A nanobody against an acyl carrier protein

The starting design is a nanobody that sits against a largely helical face of an acyl carrier protein from an Oscillospiraceae bacterium.

Target: MLHSGKSRLVREIRLLSRTSLRQMGESKHMYETVKKLLVEELQIKEQDITPEAELSADLGINSIELANLVMLCEEKFGVTIEDEDIHKFITVGDVVAYLEANGHL

Starting binder: QVQLQQSGGGLVQAGGSLRLSCAASGRPSRFDNVGWFRQAPGKEREFVGGISRSGDSTTYADSVRGRFTISRDDAKATVYLQMNSLKPEDTAVYYCATEDGSSGNVIFGLYLIWGQGTQVTVSS

Here is the predicted structure of the unmutated complex.
């Protein structure tokens, strides 16, 4: 009983750890890709970029620059970004989450 | 509302220069942030460059950086795109776009005010 239960628990912990590490790796990859776009294409200072940074209030991105970012994301990630979804882009993390859910790298 | 009138396009040989103009009318008490975009035949519209309301910040797409310069003349409510060292790949319809001045909200592409478009053709 205890031996059999411990084996299943170890397997479950291993599976959860592997899944969590993979999700973390994918999230970190998308975040770094978005950060690179912000630095290279929009000339945002890398030091100002965090997942919590607001595109407008913290990074100073205006609607013209946001339109540029949207077009770059559509091209790079093979996604069509609907107007209703653009209004949800408040922080860098919001952009990353959207691309992880809808993007095709 | 602000209305944008574009001018200055045309045909030019490779290596040449053109200056495009984007003039605001209607209620142009202040020109907001302005962007330049272009669309070549059979391609999606792409960003070219932008200039902030103050004129202190300009941004350029990599494909035009060092060749194109954006400037503004607020007294004339006009933004310019100076295009130097033109290449056949620069052939496109060029559009200017601006924010509507209600900048408490981030306004995305569908809510920008667009100019009518100006054809630029660069021959080899």
């Amino acid at each position: 009983m205890l031996h059999s239960g411990k084996s299943r628990l170890v397997r479950e912990i291993r599976l959860l750890s592997r899944t969590s590490l993979r999700q973390m790796g994918e999230s970190k990859h998308m975040y770094e890709t978005v950060k690179k776009l912000l630095v290279e294409e929009l000339q945002i200072k890398e030091q100002d970029i965090t997942p919590e940074a607001e595109l407008s209030a913290d990074l100073g991105i205006n609607s013209i620059e946001l339109a540029n970012l949207v077009m770059l994301c559509e091209e790079k990630f093979g996604v069509t970004i609907e107007d209703e979804d653009i209004h949800k882009f408040i922080t860098v993390g919001d952009v990353v989450a959207y691309l992880e859910a809808n993007g095709h790298l | 509302q602000v209305q944008l009138q574009q001018s200055g396009g045309g045909l030019v040989q490779a290596g040449g220069s053109l200056r495009l103009s984007c003039a605001a009318s209607g209620r142009p008490s202040r020109f907001d942030n302005v962007g330049w975009f272009r669309q070549a035949p059979g391609k999606e519209r792409e960003f070219v460059g932008g200039i902030s309301r103050s004129g202190d910040s300009t941004t350029y797409a990599d494909s035009v950086r060092g060749r194109f310069t954006i400037s503004r003349d607020d007294a004339k409510a006009t933004v310019y795109l100076q295009m130097n060292s033109l290449k056949p790949e620069d052939t496109a319809v060029y559009y200017c776009a601006t924010e509507d001045g209600s900048s408490g909200n981030v306004i995305f592409g569908l809510y920008l005010i667009w100019g009518q478009g100006t054809q630029v053709t660069v021959s080899s």

Numbering is sequential along each chain, with no antibody scheme, and residues are the binder's unless marked as the target's. In CDR3, E99 hydrogen-bonds to target S63, while F108, L110 and L112 cover target I64, L66, D83 and H87. N33 in CDR1 meets target N62. In the framework, F37 lies against target I64, A67 and M71, F47 meets target N68, and D62 sits near the like-charged target E41.

All structures and outcomes here are computed, so treat them as plausible estimates rather than measurements. Each variant is built on and compared with the baseline, the best design so far.

1. How does predicted affinity change with D32->G/V106->A? Prediction: It falls. D32 in CDR1 has no lasting contact, and V106 in CDR3 only grazes target S56 and S63. The variant cannot be placed reliably, and these sparse contacts do not explain why.

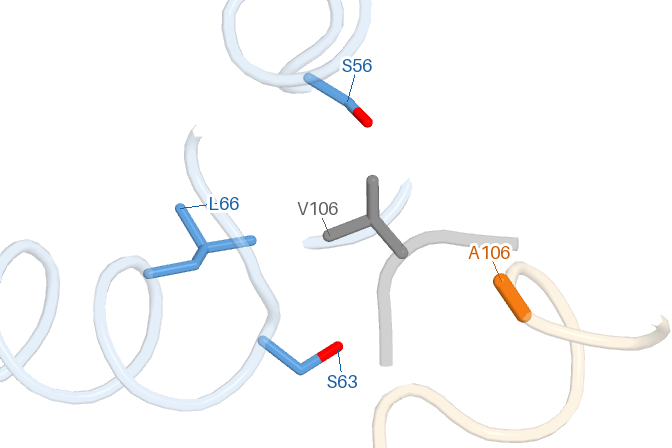
V106->A overlaid on the earlier pose near target S56, S63 and L66, with the old side chain gray, the new one orange and target residues blue. Here and below, any dashes link polar atoms that lie close in one sampled model; the text goes by what most predictions agree on, which may be fewer bonds.

2. What happens to affinity when T59->I is introduced? Prediction: Computed affinity drops. T59 in CDR2 brushes target E41, L42, Q43 and E65, whereas the variant has no dependable pose. Isoleucine may give up a hydroxyl suited to this polar patch without offering a compensating fit.

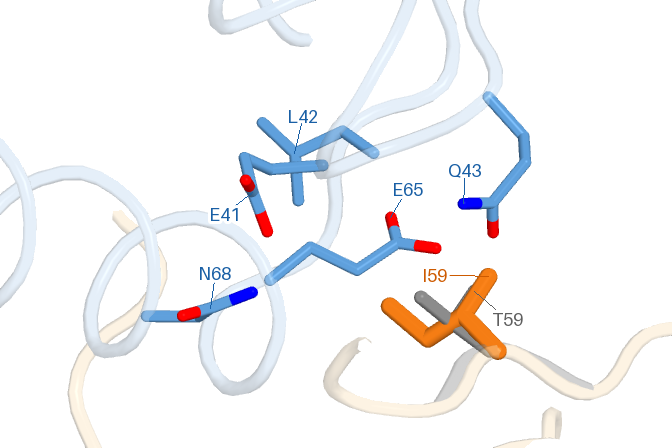
T59->I overlaid on the earlier pose, beside target E41, L42, Q43 and E65.

3. Does the E99->Y variant bind more tightly or more loosely than the baseline? Prediction: More loosely, as modelled. E99 hydrogen-bonds to both the backbone and side chain of target S63. With tyrosine the placement becomes uncertain, probably because a bulky ring cannot reproduce the carboxylate's bonds.

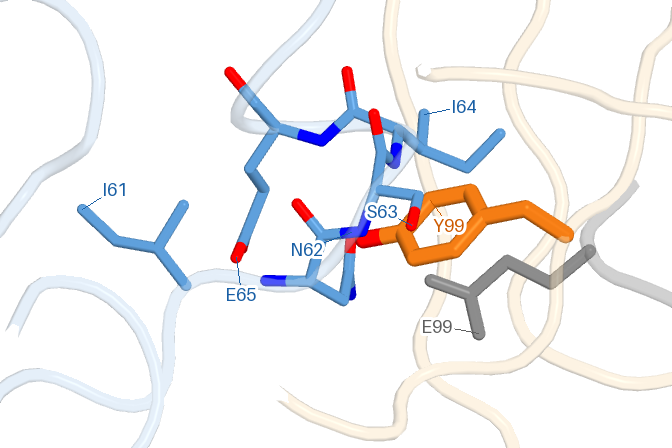
E99->Y overlaid on the earlier pose, with target N62, S63 and I64.

4. If the baseline acquires V34->A, which way does binding move? Prediction: Upward, most likely, and A34 is carried forward. This CDR1 position only skims target I64 before and after. Elsewhere, framework R45 gains contact with target M71, and L112 with target S63, so the smaller residue may let the binder settle differently.

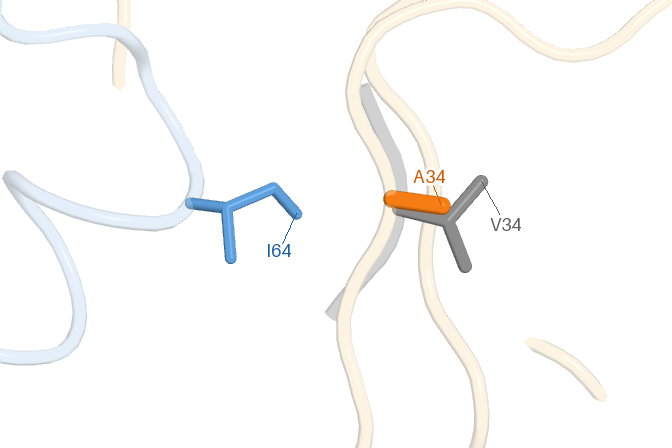
V34->A near target I64, with the old binder overlaid on the new pose.

5. What change in predicted affinity follows S57->R? Prediction: It rises, and R57 joins the baseline. Serine at this CDR2 position has no consistent partner. Arginine reaches target E65 to form a salt bridge and hydrogen-bonds to the backbone of target G60, while N33 gains a hydrogen bond to target N62. Length and positive charge appear to suit this acidic spot.

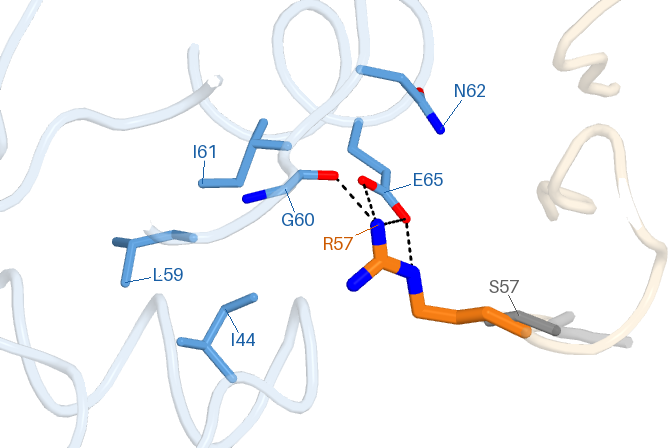
S57->R with target G60, N62 and E65.

6. What does introducing F108->W/Y111->P do to affinity? Prediction: Modelled affinity rises, and both are kept. F108 rests against target H87 alone, whereas W108 also reaches target L55, S56, I61, N62, S63 and L66 and hydrogen-bonds to the backbone of target F89. E99 and N105 gain hydrogen bonds, though N33 loses its own. Position 111 has no regular contact either way. The larger ring and its NH donor are the likely cause, but neither substitution is tested alone.

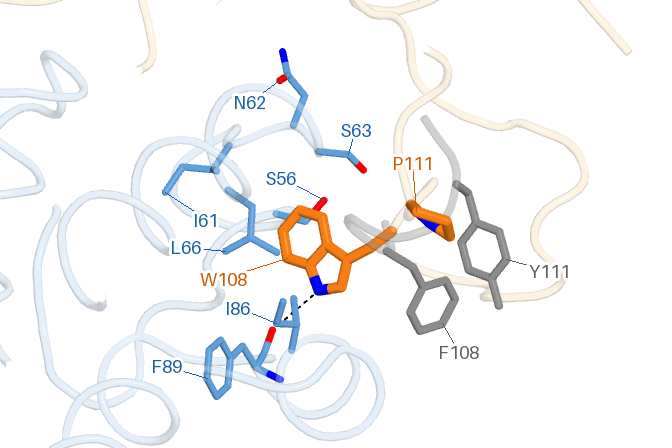
F108->W/Y111->P with target S56, I61, S63, L66 and F89.

7. Is binding tighter or looser with L110->K? Prediction: Neither; expected binding is about the same, and the baseline stands. Leucine touches target S63, while lysine finds no stable partner. N105 and W108 also shed contacts as F37 regains target A67, suggesting some tolerance in this part of CDR3.

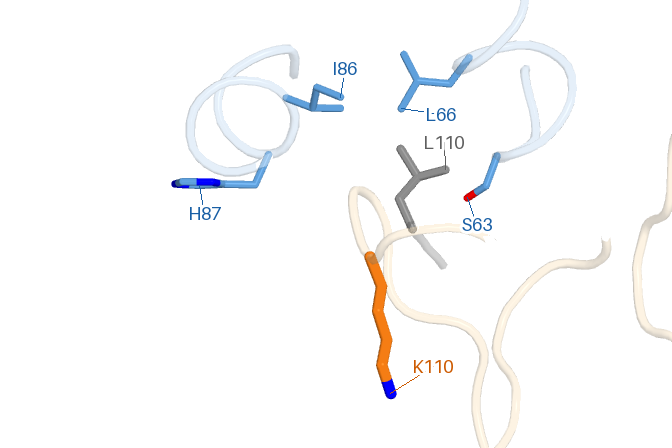
L110->K with target S63, L66, I86 and H87.

8. Suppose the baseline takes on G35->K: where does binding go? Prediction: Sharply downward, most likely. G35 in CDR1 lies just within reach of target I64, and the variant has no convincing placement. A long, charged side chain probably fits poorly beside that hydrophobic residue.

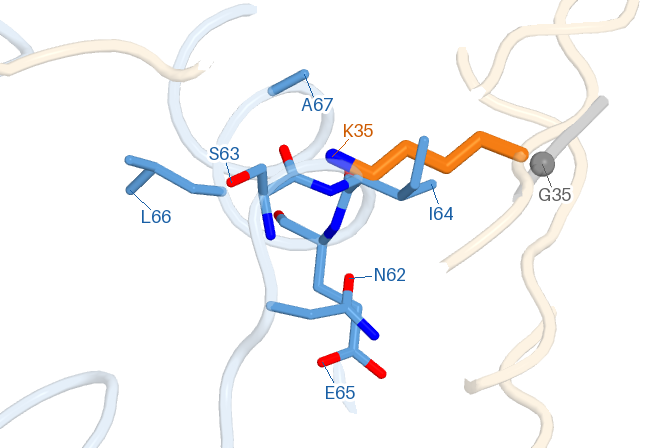
G35->K overlaid on the earlier pose, near target S63, I64 and A67.

9. How does predicted affinity respond to T59->E/I107->F? Prediction: It falls steeply. Threonine's light contacts give way to a negative charge near target E65. In CDR3, I107 grazes target S56, S63 and I90, and F107 only target S63. N105 and W108 lose contacts too. Charge repulsion is a plausible cause, although the two substitutions cannot be separated.

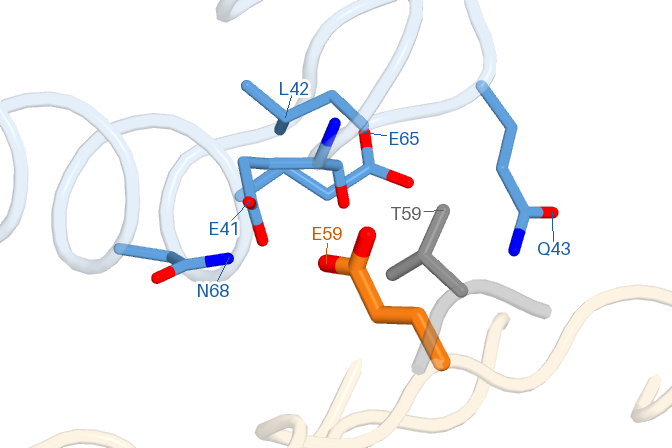
T59->E with target E41, Q43 and E65.

10. What happens to affinity with G35->K/R57->Q? Prediction: Computed affinity drops greatly. In the baseline, R57 pairs with target E65 and hydrogen-bonds to the backbone of target L42; the variant's pose is unresolved. Glutamine cannot form a salt bridge, but K35 alone already causes a large predicted loss, so glutamine's share is unknown.

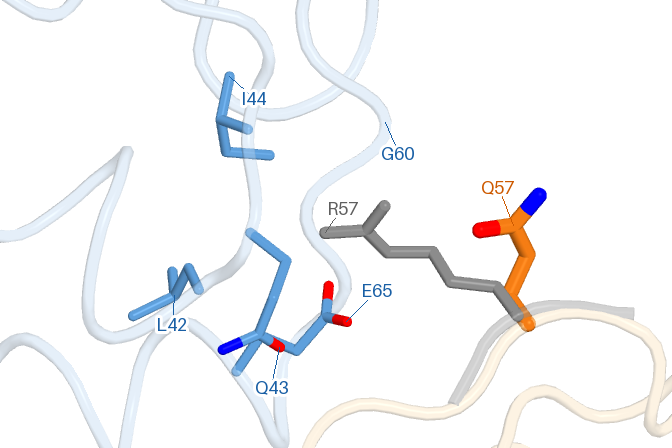
R57->Q overlaid on the earlier pose, with target L42, G60 and E65.

11. Does T59->F/V106->G bind more tightly or more loosely than the baseline? Prediction: More tightly, as computed, and both are carried forward. Where threonine only brushes the surface, F59 lies against target I64 and E65. Position 106 makes no lasting contact before or after, and N105 lets go of target H87. The flat ring may supply a fit that isoleucine cannot, though glycine's flexibility could also contribute.

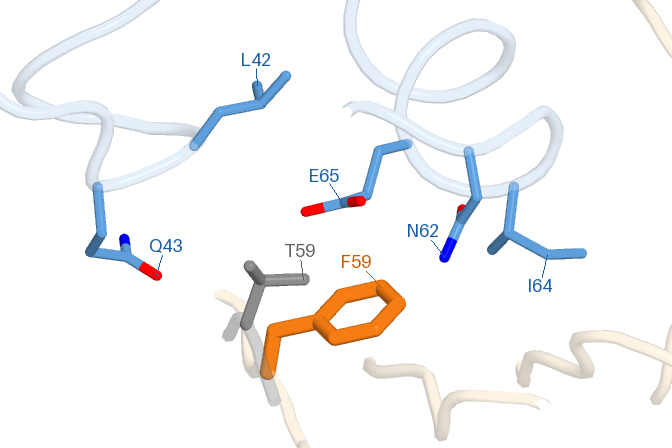
T59->F with target L42, Q43, I64 and E65.

12. Which way would binding move with P28->L/E99->D? Prediction: Downward, most likely. Position 28 in CDR1 stays off the interface. D99 keeps a hydrogen bond to the side chain of target S63 but loses the one to its backbone. G109 and L110 also lose their hold on that serine, and L112 on target A67. Aspartate may simply be too short.

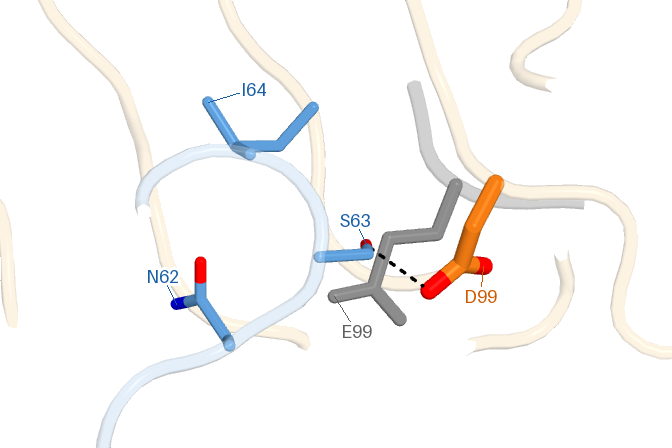
E99->D with target N62, S63 and I64.

13. How does R30->S/E99->D alter predicted affinity? Prediction: It falls. Neither residue at CDR1 position 30 engages the target. D99 still touches target S63 but makes no hydrogen bond to it, and L110 shifts from that serine to target I86. The shortened acid is again the likelier cause.

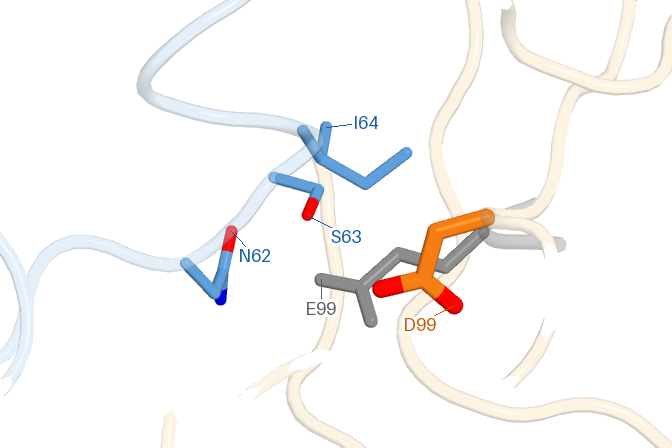
E99->D beside target N62, S63 and I64.

14. What becomes of affinity when N105->L is introduced? Prediction: Modelled affinity holds steady, so N105 stays. Asparagine at this CDR3 position now has no regular partner, while leucine leans on target H87. An added contact need not bring a predicted gain.

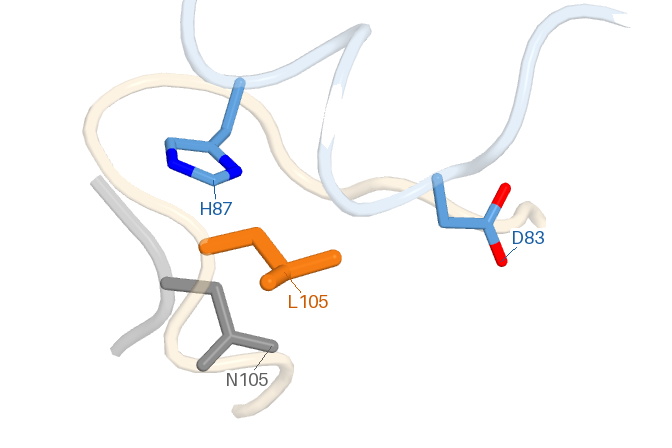
N105->L with target D83 and H87.

15. Is F31->L/E99->D a tighter or looser binder than the baseline? Prediction: Looser, as modelled. Position 31 in CDR1 has no lasting contact either way. D99 again lacks the bond to the backbone of target S63, although L110 gains target I86. Every aspartate variant fares worse, which implicates D99 without isolating it.

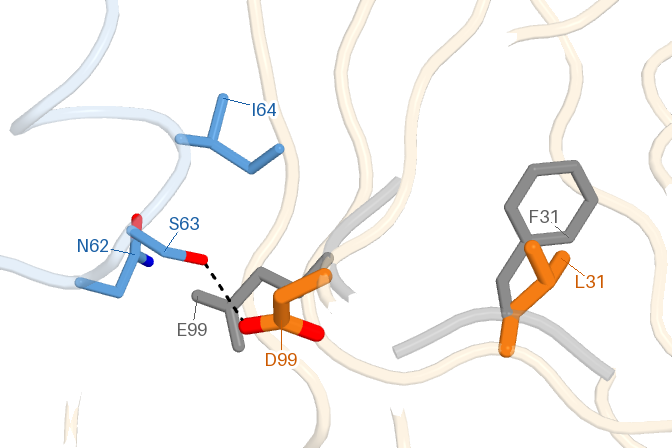
F31->L/E99->D with target N62, S63 and I64.

16. If the baseline acquires R57->I, where does binding head? Prediction: Far downward, most likely. Isoleucine cannot keep arginine's salt bridge to target E65, and no reliable pose emerges. This single substitution supports the inference that reach and positive charge matter here.

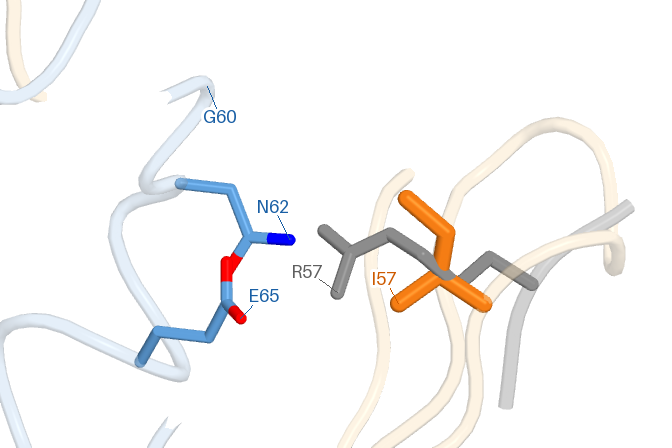
R57->I with target G60, N62 and E65.

17. What change in predicted affinity comes with T98->L? Prediction: It falls sharply. T98 in CDR3 makes glancing contact with target I64, and leucine makes none that persists. So small a contact change does not explain the loss; the base of the loop may be disturbed.

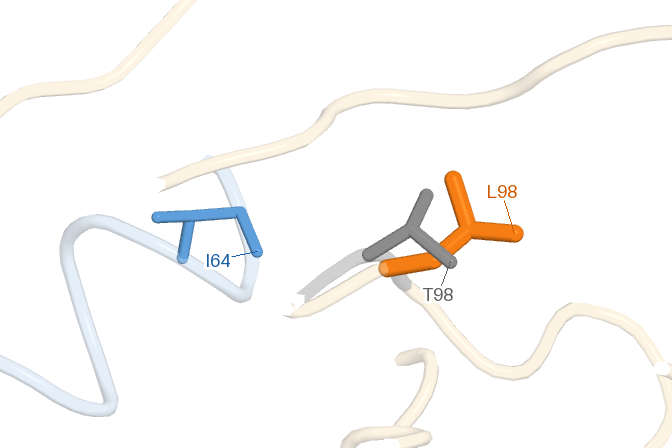
T98->L beside target I64.

The best design overall carries V34->A/S57->R/T59->F/V106->G/F108->W/Y111->P. It is predicted to bind far better than the start, and its interface is modelled with confidence.

Final binder: QVQLQQSGGGLVQAGGSLRLSCAASGRPSRFDNAGWFRQAPGKEREFVGGISRSGDRTFYADSVRGRFTISRDDAKATVYLQMNSLKPEDTAVYYCATEDGSSGNGIWGLPLIWGQGTQVTVSS

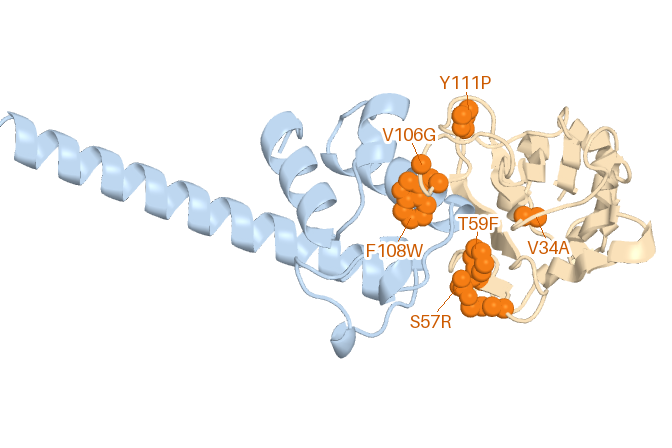
The final complex, with the target pale blue, the binder pale orange and side chains that differ from the start as orange spheres.

The predictions favor a binder that surrounds the target stretch from N62 to L66. Glutamate at 99 reaches both the backbone and side chain of target S63, supported by the backbone of G109. A long, positive side chain at 57 pairs with target E65. Tryptophan at 108 spreads over the patch around target L55, I61 and L66 and bonds to the backbone of target F89, while phenylalanine at 59 joins F37 and L112 around target I64. The evidence for both new rings comes from paired substitutions. Alanine is preferred to valine at 34, and positions 105 and 110 tolerate the changes tried.

The predictions argue against tyrosine and probably aspartate at 99, isoleucine at 57 or 59, and probably an acid at 59 beside target E65. Near target I64, they favor keeping positions 35 and 98 small, avoiding lysine at the first and leucine at the second.